# Designing a minibinder for a bacterial luciferase-like domain-containing protein

Target sequence: MAASRPCDVSSAHPKEARMKFGLYSSIASPPRGEHIDRCIDEVIAEAQLAESCGFDSCFFGEHHQDTDGFLPSPLIVATAVAARTRTLRVGTSVILLPLHHPVHLAEDAITLDLVSRGRLVIGVGIGYQPADFRAFSVPMDERLARFEESVEILRLCWAGEPFSFRGKHYDLEDVRIMPRPYQKSGPPLWIGASVAAAARRAGRIADGFVGTPSTSMENATALATVYKDAAREAGRPAHVVQMRDAWVASTRAEAEAVYGPHVMAAYKYYWDNKLAEFRSIPAGTPFTLQNLAPDRLVLGDPETCVREFHRWQEAIGAETFLLRFRHAHSGGPPHEKIVEAIKLFGERVIPHCREVAR

Starting binder sequence: DPEKVISEVLKILEDAFEEDLNEGKSEEEIRDNLGELFEKELEEAKEEVADEFESDEELEDFVDDLKEFYDEFILYMFEQLR

Predicted starting complex, target first:
Amino acid sequence: MAASRPCDVSSAHPKEARMKFGLYSSIASPPRGEHIDRCIDEVIAEAQLAESCGFDSCFFGEHHQDTDGFLPSPLIVATAVAARTRTLRVGTSVILLPLHHPVHLAEDAITLDLVSRGRLVIGVGIGYQPADFRAFSVPMDERLARFEESVEILRLCWAGEPFSFRGKHYDLEDVRIMPRPYQKSGPPLWIGASVAAAARRAGRIADGFVGTPSTSMENATALATVYKDAAREAGRPAHVVQMRDAWVASTRAEAEAVYGPHVMAAYKYYWDNKLAEFRSIPAGTPFTLQNLAPDRLVLGDPETCVREFHRWQEAIGAETFLLRFRHAHSGGPPHEKIVEAIKLFGERVIPHCREVAR
Amino acid sequence: DPEKVISEVLKILEDAFEEDLNEGKSEEEIRDNLGELFEKELEEAKEEVADEFESDEELEDFVDDLKEFYDEFILYMFEQLR
Repeated sequence: MAASRPCDVSSAHPKEARMKFGLYSSIASPPRGEHIDRCIDEVIAEAQLAESCGFDSCFFGEHHQDTDGFLPSPLIVATAVAARTRTLRVGTSVILLPLHHPVHLAEDAITLDLVSRGRLVIGVGIGYQPADFRAFSVPMDERLARFEESVEILRLCWAGEPFSFRGKHYDLEDVRIMPRPYQKSGPPLWIGASVAAAARRAGRIADGFVGTPSTSMENATALATVYKDAAREAGRPAHVVQMRDAWVASTRAEAEAVYGPHVMAAYKYYWDNKLAEFRSIPAGTPFTLQNLAPDRLVLGDPETCVREFHRWQEAIGAETFLLRFRHAHSGGPPHEKIVEAIKLFGERVIPHCREVAR
Repeated sequence: DPEKVISEVLKILEDAFEEDLNEGKSEEEIRDNLGELFEKELEEAKEEVADEFESDEELEDFVDDLKEFYDEFILYMFEQLR
């Protein structure tokens, strides 16, 4: 019988490892942002409903300069949600860390952590958009070093002692951060990853790993494996968070009719641009929901969704799924349909995912 | 310097995009041209940085990073045409 080690999730208490569900809410109004204020109101209402329906969290991303008005300030909208909820975790997935001064970000995070009474999670990523780096006057070739220094600076800011930091890009002397975070050591810090290097980094230094919403199960499994191996080597517990394009309706046909046009519109943009998430699909494959959904979407009636979430959890070891109903650039089902899906997830899917599937 | 090589590749792609756009090429033509150019630049970049890495893993990480930059570049540039 193997000795117990920290981070041995295979020996964790069964009821402590129950599956969690959150929303990932894209706040955008395609094509040109015309109704962004309405979308904000709808997303806040959806988060309140999701809390009452048994969802555990709501997360927001950071985009800049998008023509559809995608909101660039995820901590601000997460604060609005936190103020209107009681138990729902709130967070980012992800903040583009090199674009931010880490002391200012640390202070904003403390403020939200206090407002929420300890419900904040900070998800960060490195960023790859040259135009964003130009807009923020951050040289692109400094982004990796700035990311790593900023993670360290965030940890120092939240630790509660005055500190100095001498890095390649940040030179901080006698910094005192007040007030203190509600969470003793600061909010949990997750790293979003779409490549192996980022997944290894998450294992080495982060409190969790966030996988992308439209990738195949095969690729998600590969990245989660890299993450878990790195976490084990670093002596850290592994916390796998998987974003997922998903929808539930009374029947599969209904789920496909409501969600299919929207997710396929989003995928067409990636498909037409030959992005990595679709490069493994054989040349000549017709662009159809039927060809793209297997091992990618969680889409169907409640029983199908329960089976698929258990299958995804078995494959990648995810503790948390973040469900994306709306997409940047293409949008999603109308608010009323999202309300129906949240209720059905809460009534017929989430409770059965929290039962051990044996 | 691998980060400088990435910046150089992105500059080459930006210049090619602007040139094709100014010549009135279709989006499909531009995507195909950028894809071909990126494959060429990726191989040249790998050769340029090969001696700067101590392991095959580090080189693979560089390649993955450059591919992610390319994907994000494509998303950004074609979004600007909407």

All structures and effects described here come from computation, not from experiment.

## Helix 3 and its neighbours

Q: What happens when the binder takes Asp61 to Glu and Glu72 to Lys?

A: It is predicted to bind worse, so the starting design stays. Asp61 forms a salt bridge with target Arg200, while Glu72 lies against target Tyr128 and hydrogen-bonds to Gln129. The candidate cannot be placed reliably, which leaves it unclear whether the longer acid or the reversed charge matters more.

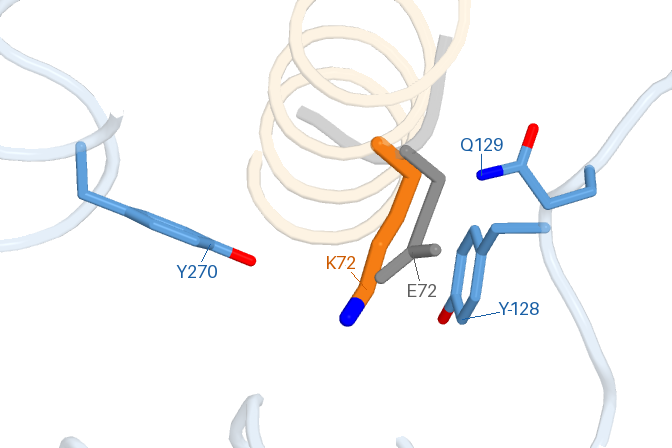
Glu72 to Lys near target Tyr128, Gln129 and Tyr270, with the old side chain gray, the new one orange and target residues blue. Dashes in these pictures mark polar contacts in a single prediction; the text follows the consensus of the predictions, so the two can differ.

Q: How does the binder fare with Arg31 to Asp and Asp65 to Gln?

A: The pair is predicted to be very damaging and is dropped. Arg31 hydrogen-bonds to the backbone of target Asp272, and Asp65 engages target Tyr128 and Arg143. No dependable pose emerges, but placing an acid near Asp272 and removing the charge that pairs with Arg143 are both plausible costs.

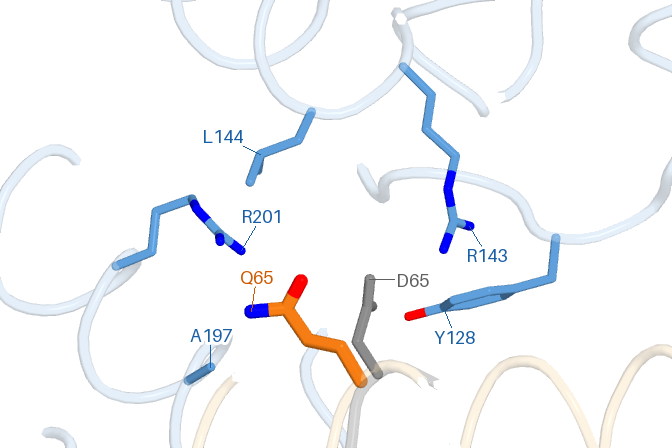
Asp65 to Gln among target Tyr128, Arg143, Leu144, Ala197 and Arg201.

Q: What about Glu14 to Asn, Asp61 to Gln, Glu68 to Arg and Glu79 to His?

A: This candidate is expected to bind far worse, and the starting design remains. Glu14 and Asp61 pair with target Arg134 and Arg200, Glu68 hydrogen-bonds to target Ser194, and Glu79 to target Thr67 and His329. The new contacts are uncertain, but losing so much negative charge probably suits this arginine-bearing surface poorly.

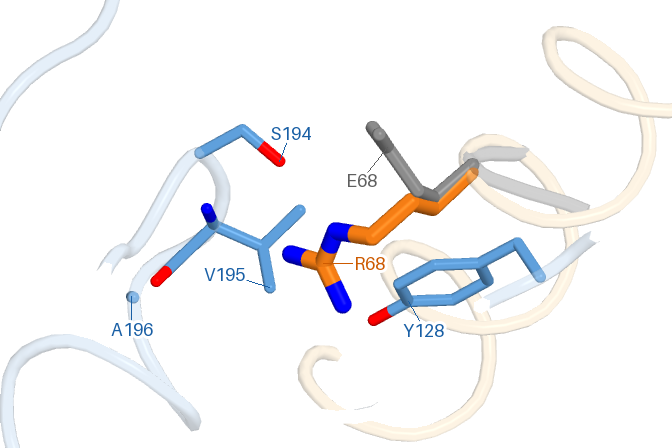
Glu68 to Arg, laid onto the earlier design's pose, beside target Tyr128, Ser194, Val195 and Ala196.

Q: Suppose the substitutions are Glu72 to Leu, Leu75 to Val, Tyr76 to His and Glu79 to Tyr?

A: Together they are predicted to be advantageous, giving a new best design so far. Leu72 keeps the contact with target Tyr128 but gives up a side-chain hydrogen bond to Gln129. Val75 still touches target Tyr270 and Leu275 while releasing Tyr269, and His76 keeps target Gln129 but not Ala131. Tyr79 trades the glutamate's hydrogen bonds for packing against target Tyr269 and His329. Nonpolar and aromatic surfaces may suit these target rings, though no single substitution can be credited.

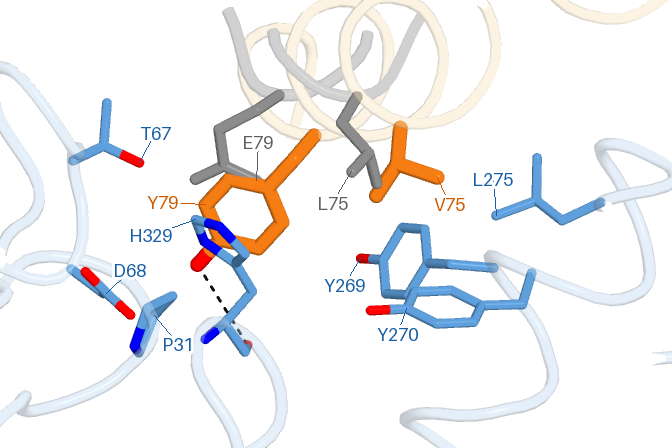
Glu79 to Tyr and Leu75 to Val, with target residues including Tyr269, Tyr270, Leu275 and His329.

## Helix 1 and the binder's far end

Q: What do Glu3 to Gly and Ala16 to Gly do?

A: They are expected to hurt and are not kept. Glu3 rests on target Asp141 and Leu144 and pairs with Arg143, whereas glycine only grazes Asp141. Position 16 has no lasting target contact either way. Glycine's flexibility may also weaken helix 1.

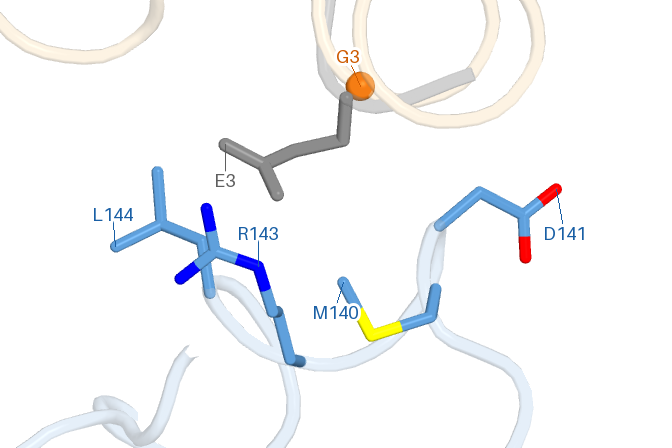
Glu3 to Gly beside target Met140, Asp141, Arg143 and Leu144.

Q: And if Glu3 to Gly comes with Arg82 to Ser?

A: Predicted binding is worse, so both are discarded. Besides the Glu3 contacts, this puts at risk the terminal Arg82's packing and hydrogen bond with target Tyr269. Shorter residues may fail to reach these partners, but the pose is too uncertain to tell.

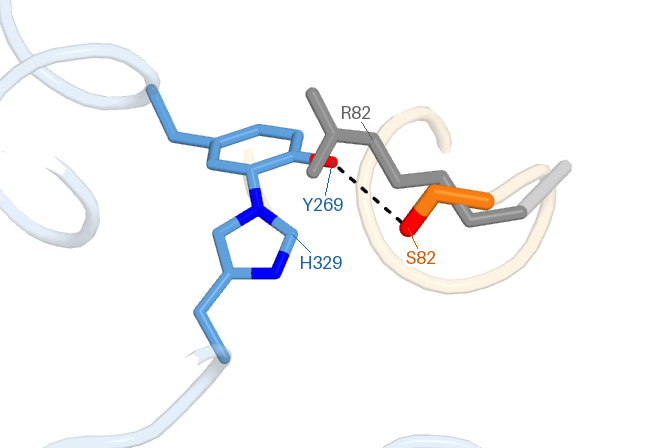
Arg82 to Ser near target Tyr269 and His329.

Q: What follows from Leu10 to Ile and Phe78 to Thr?

A: The candidate is predicted to bind far better and becomes the best design so far. Position 10 shifts its contact from target Met140 to Pro130. Phe78 only brushes target Asn273, but Thr78 hydrogen-bonds to it and nestles against Tyr269, as a small side chain with both a hydroxyl and a methyl can. Binder Lys4 also gains a salt bridge to target Asp141. The binder may be seating itself better, with the credit belonging to the pair.

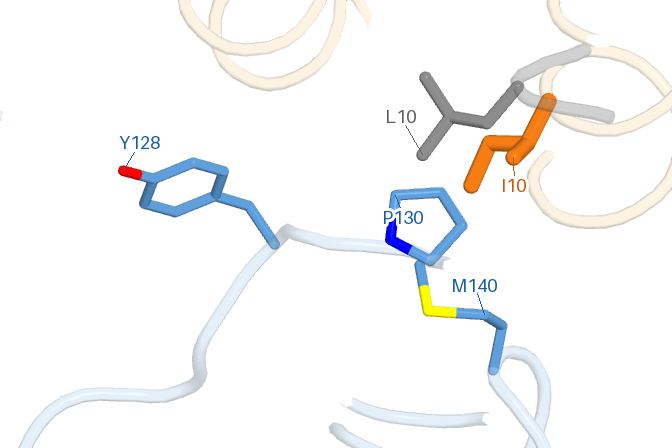
Leu10 to Ile near target Tyr128, Pro130 and Met140.

## Around target Tyr269, Asn273 and Arg200

Q: How do Val75 to Ala and Thr78 to Leu compare with that design?

A: They are expected to hurt greatly, and neither is retained. Ala75 keeps target Tyr270 and touches Asn273 but loses Leu275. Leu78, lacking a hydroxyl, forfeits the hydrogen bond to target Asn273 along with the Tyr269 contact. Its resemblance to the earlier phenylalanine suggests that nonpolar bulk is little use here.

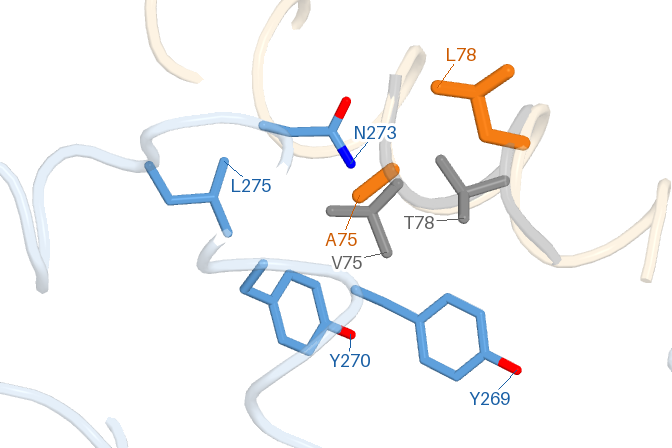
Val75 to Ala and Thr78 to Leu beside target Tyr269, Tyr270, Asn273 and Leu275.

Q: What is the effect of Asp71 to Leu with Val75 to Met?

A: Much worse binding is predicted, so Asp71 and Val75 stay. Leu71 touches target Leu275 and Ala276 but cannot accept the aspartate's hydrogen bond from the Ala276 backbone. Met75 reaches target Tyr270 but loses Leu275, and binder Lys4 loses its salt bridge. Extra hydrophobic surface apparently does not make up for these losses.

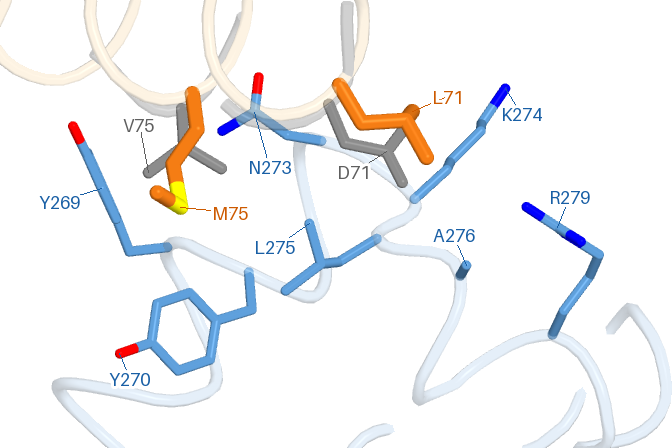
Asp71 to Leu and Val75 to Met, with target residues including Tyr270, Leu275, Ala276 and Arg279.

Q: What comes of Arg31 to Tyr and Glu57 to Arg?

A: This pairing is predicted to be highly damaging and is set aside. Tyr31 leans on target Tyr269 and Asn273, without the arginine's hydrogen bonds to Asn273 and the Asp272 backbone. Arg57 replaces a salt bridge to target Arg200 with a nearby positive charge, which probably repels it.

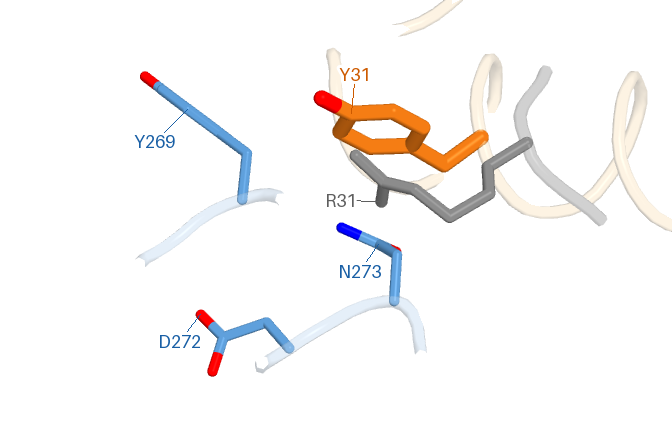
Arg31 to Tyr near target Tyr269, Asp272 and Asn273.

Q: Where do Glu57 to Gln and Ile74 to Met leave the binder?

A: They are expected to help, and both enter the best design so far. Gln57 still lies against target Arg200, without a salt bridge but also without a like charge, so that bridge seems dispensable in this combination. Met74 keeps the contact with target Asn273 and adds a hydrogen bond involving the backbone. Its flexible, unbranched side chain may allow a closer fit.

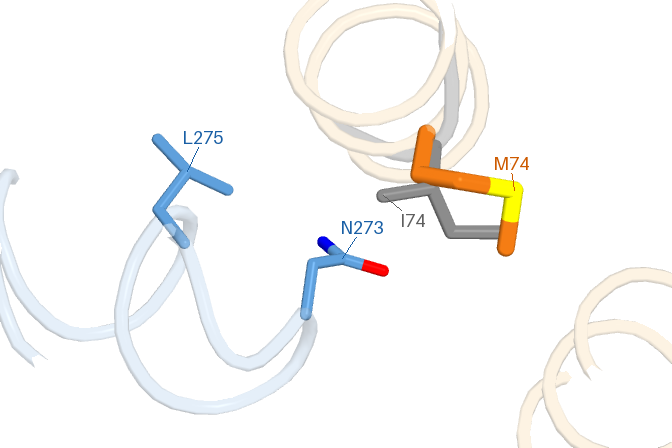
Ile74 to Met beside target Asn273 and Leu275.

## The edges of the interface

Q: What changes with Glu27 to Leu and Met77 to Asn?

A: The candidate is predicted to bind worse and is not adopted. Leu27 removes a negative charge close to target Asp272 but finds no steady partner. Met77 scarcely meets target Asn273, while Asn77 hydrogen-bonds to target Gln129. Both look like gains, yet binder Met74 loses its hydrogen bond and Thr78 leaves target Tyr269, which may outweigh them.

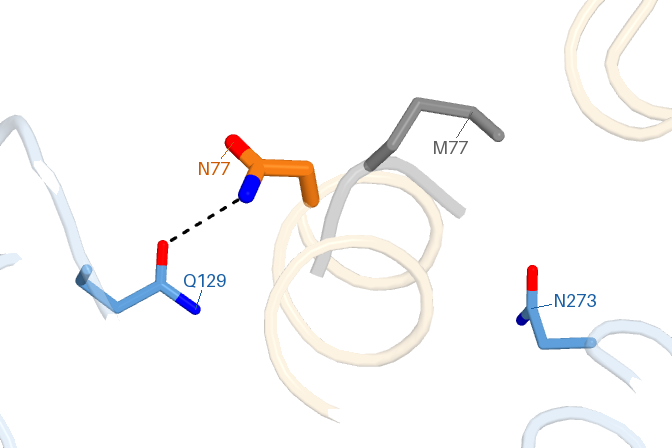
Met77 to Asn with target Gln129 and Asn273.

Q: How does the design respond to Phe73 to Tyr and Arg82 to Ser?

A: These are expected to hurt, leaving the best design so far unchanged. Tyr73 reaches target Pro130, where phenylalanine has no stable contact. Ser82 hydrogen-bonds to target Tyr269 but lacks the arginine's packing there and its salt bridge to Asp272. Binder Arg31, Met74 and His76 also lose hydrogen bonds, so the cost may be spread out.

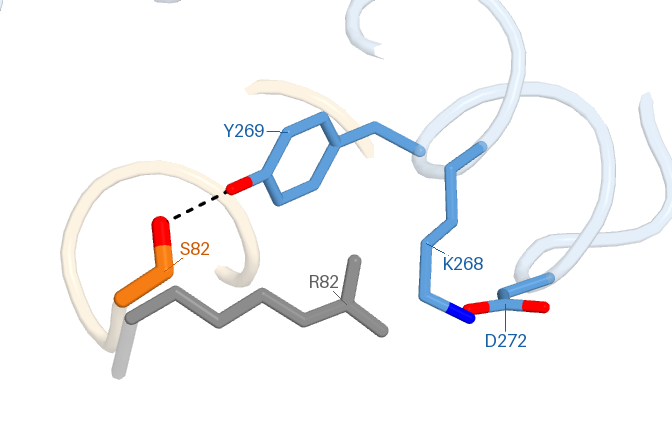
Arg82 to Ser near target Lys268, Tyr269 and Asp272.

Q: What about combining Glu3 to Gly with Met77 to Asn?

A: The combination is predicted to be damaging and is dropped. Gly3 loses target Leu144 and most contact with Asp141. Asn77 again bonds to target Gln129, and again the Met74 hydrogen bond and Thr78's contact with target Tyr269 vanish. The repetition suggests that Asn77 disturbs its neighbours, although it is never tested alone.

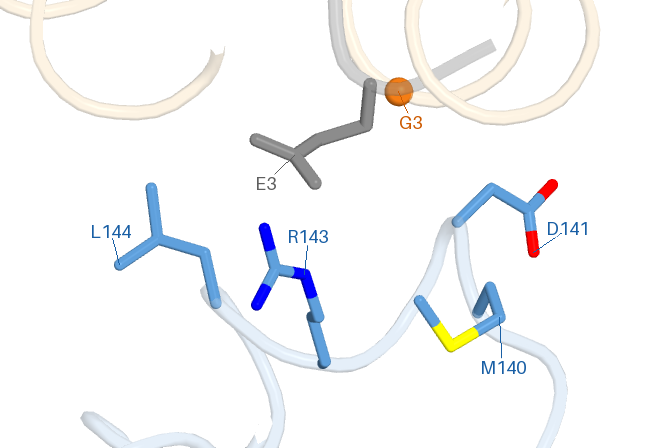
Glu3 to Gly with target Met140, Asp141, Arg143 and Leu144.

## The whole interface

The best design overall carries Leu10 to Ile, Glu57 to Gln, Glu72 to Leu, Ile74 to Met, Leu75 to Val, Tyr76 to His, Phe78 to Thr and Glu79 to Tyr. It is predicted to bind far better than the starting design, with a confidently modelled interface.

Final binder sequence: DPEKVISEVIKILEDAFEEDLNEGKSEEEIRDNLGELFEKELEEAKEEVADEFESDQELEDFVDDLKEFYDLFMVHMTYQLR

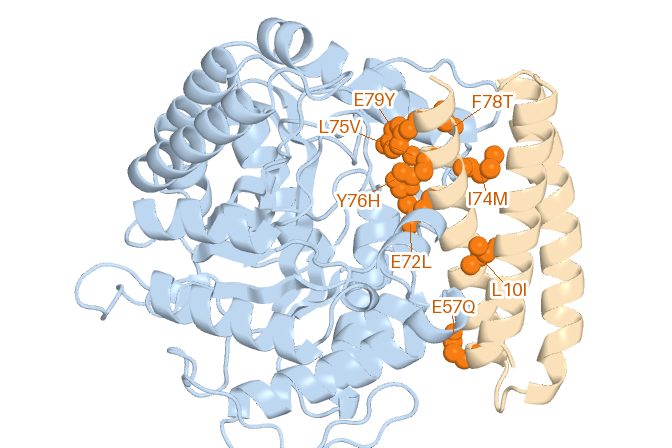
The final complex, with the target pale blue, the binder pale orange and side chains that differ from the start as orange spheres.

Because substitutions always come in groups, preferences at single positions are inferences. The predictions favor a binder whose helix 3 carries most of the interface. Nonpolar Phe69 and Leu72 cover target Tyr128, compact Val75 fits against target Tyr269, Tyr270 and Leu275, and aromatic Tyr79 meets target Tyr269 and His329. Flexible Met74 and small, polar Thr78 engage target Asn273, while His76 bonds to target Gln129.

Around that core, they favor acids at binder positions 14 and 61 for target Arg134 and Arg200, and at 68 and 71 for hydrogen bonds to target Ser194 and Ala276. Arginines at 31 and 82 suit target Asp272. On helix 1, Glu3 and Lys4 meet target Asp141, and Ile10 rests on target Pro130.

The predictions argue against stripping the binder's acids wholesale, a positive charge at 57, glycine at 3, alanine or methionine at 75, asparagine at 77, large nonpolar residues at 78 and serine at 82.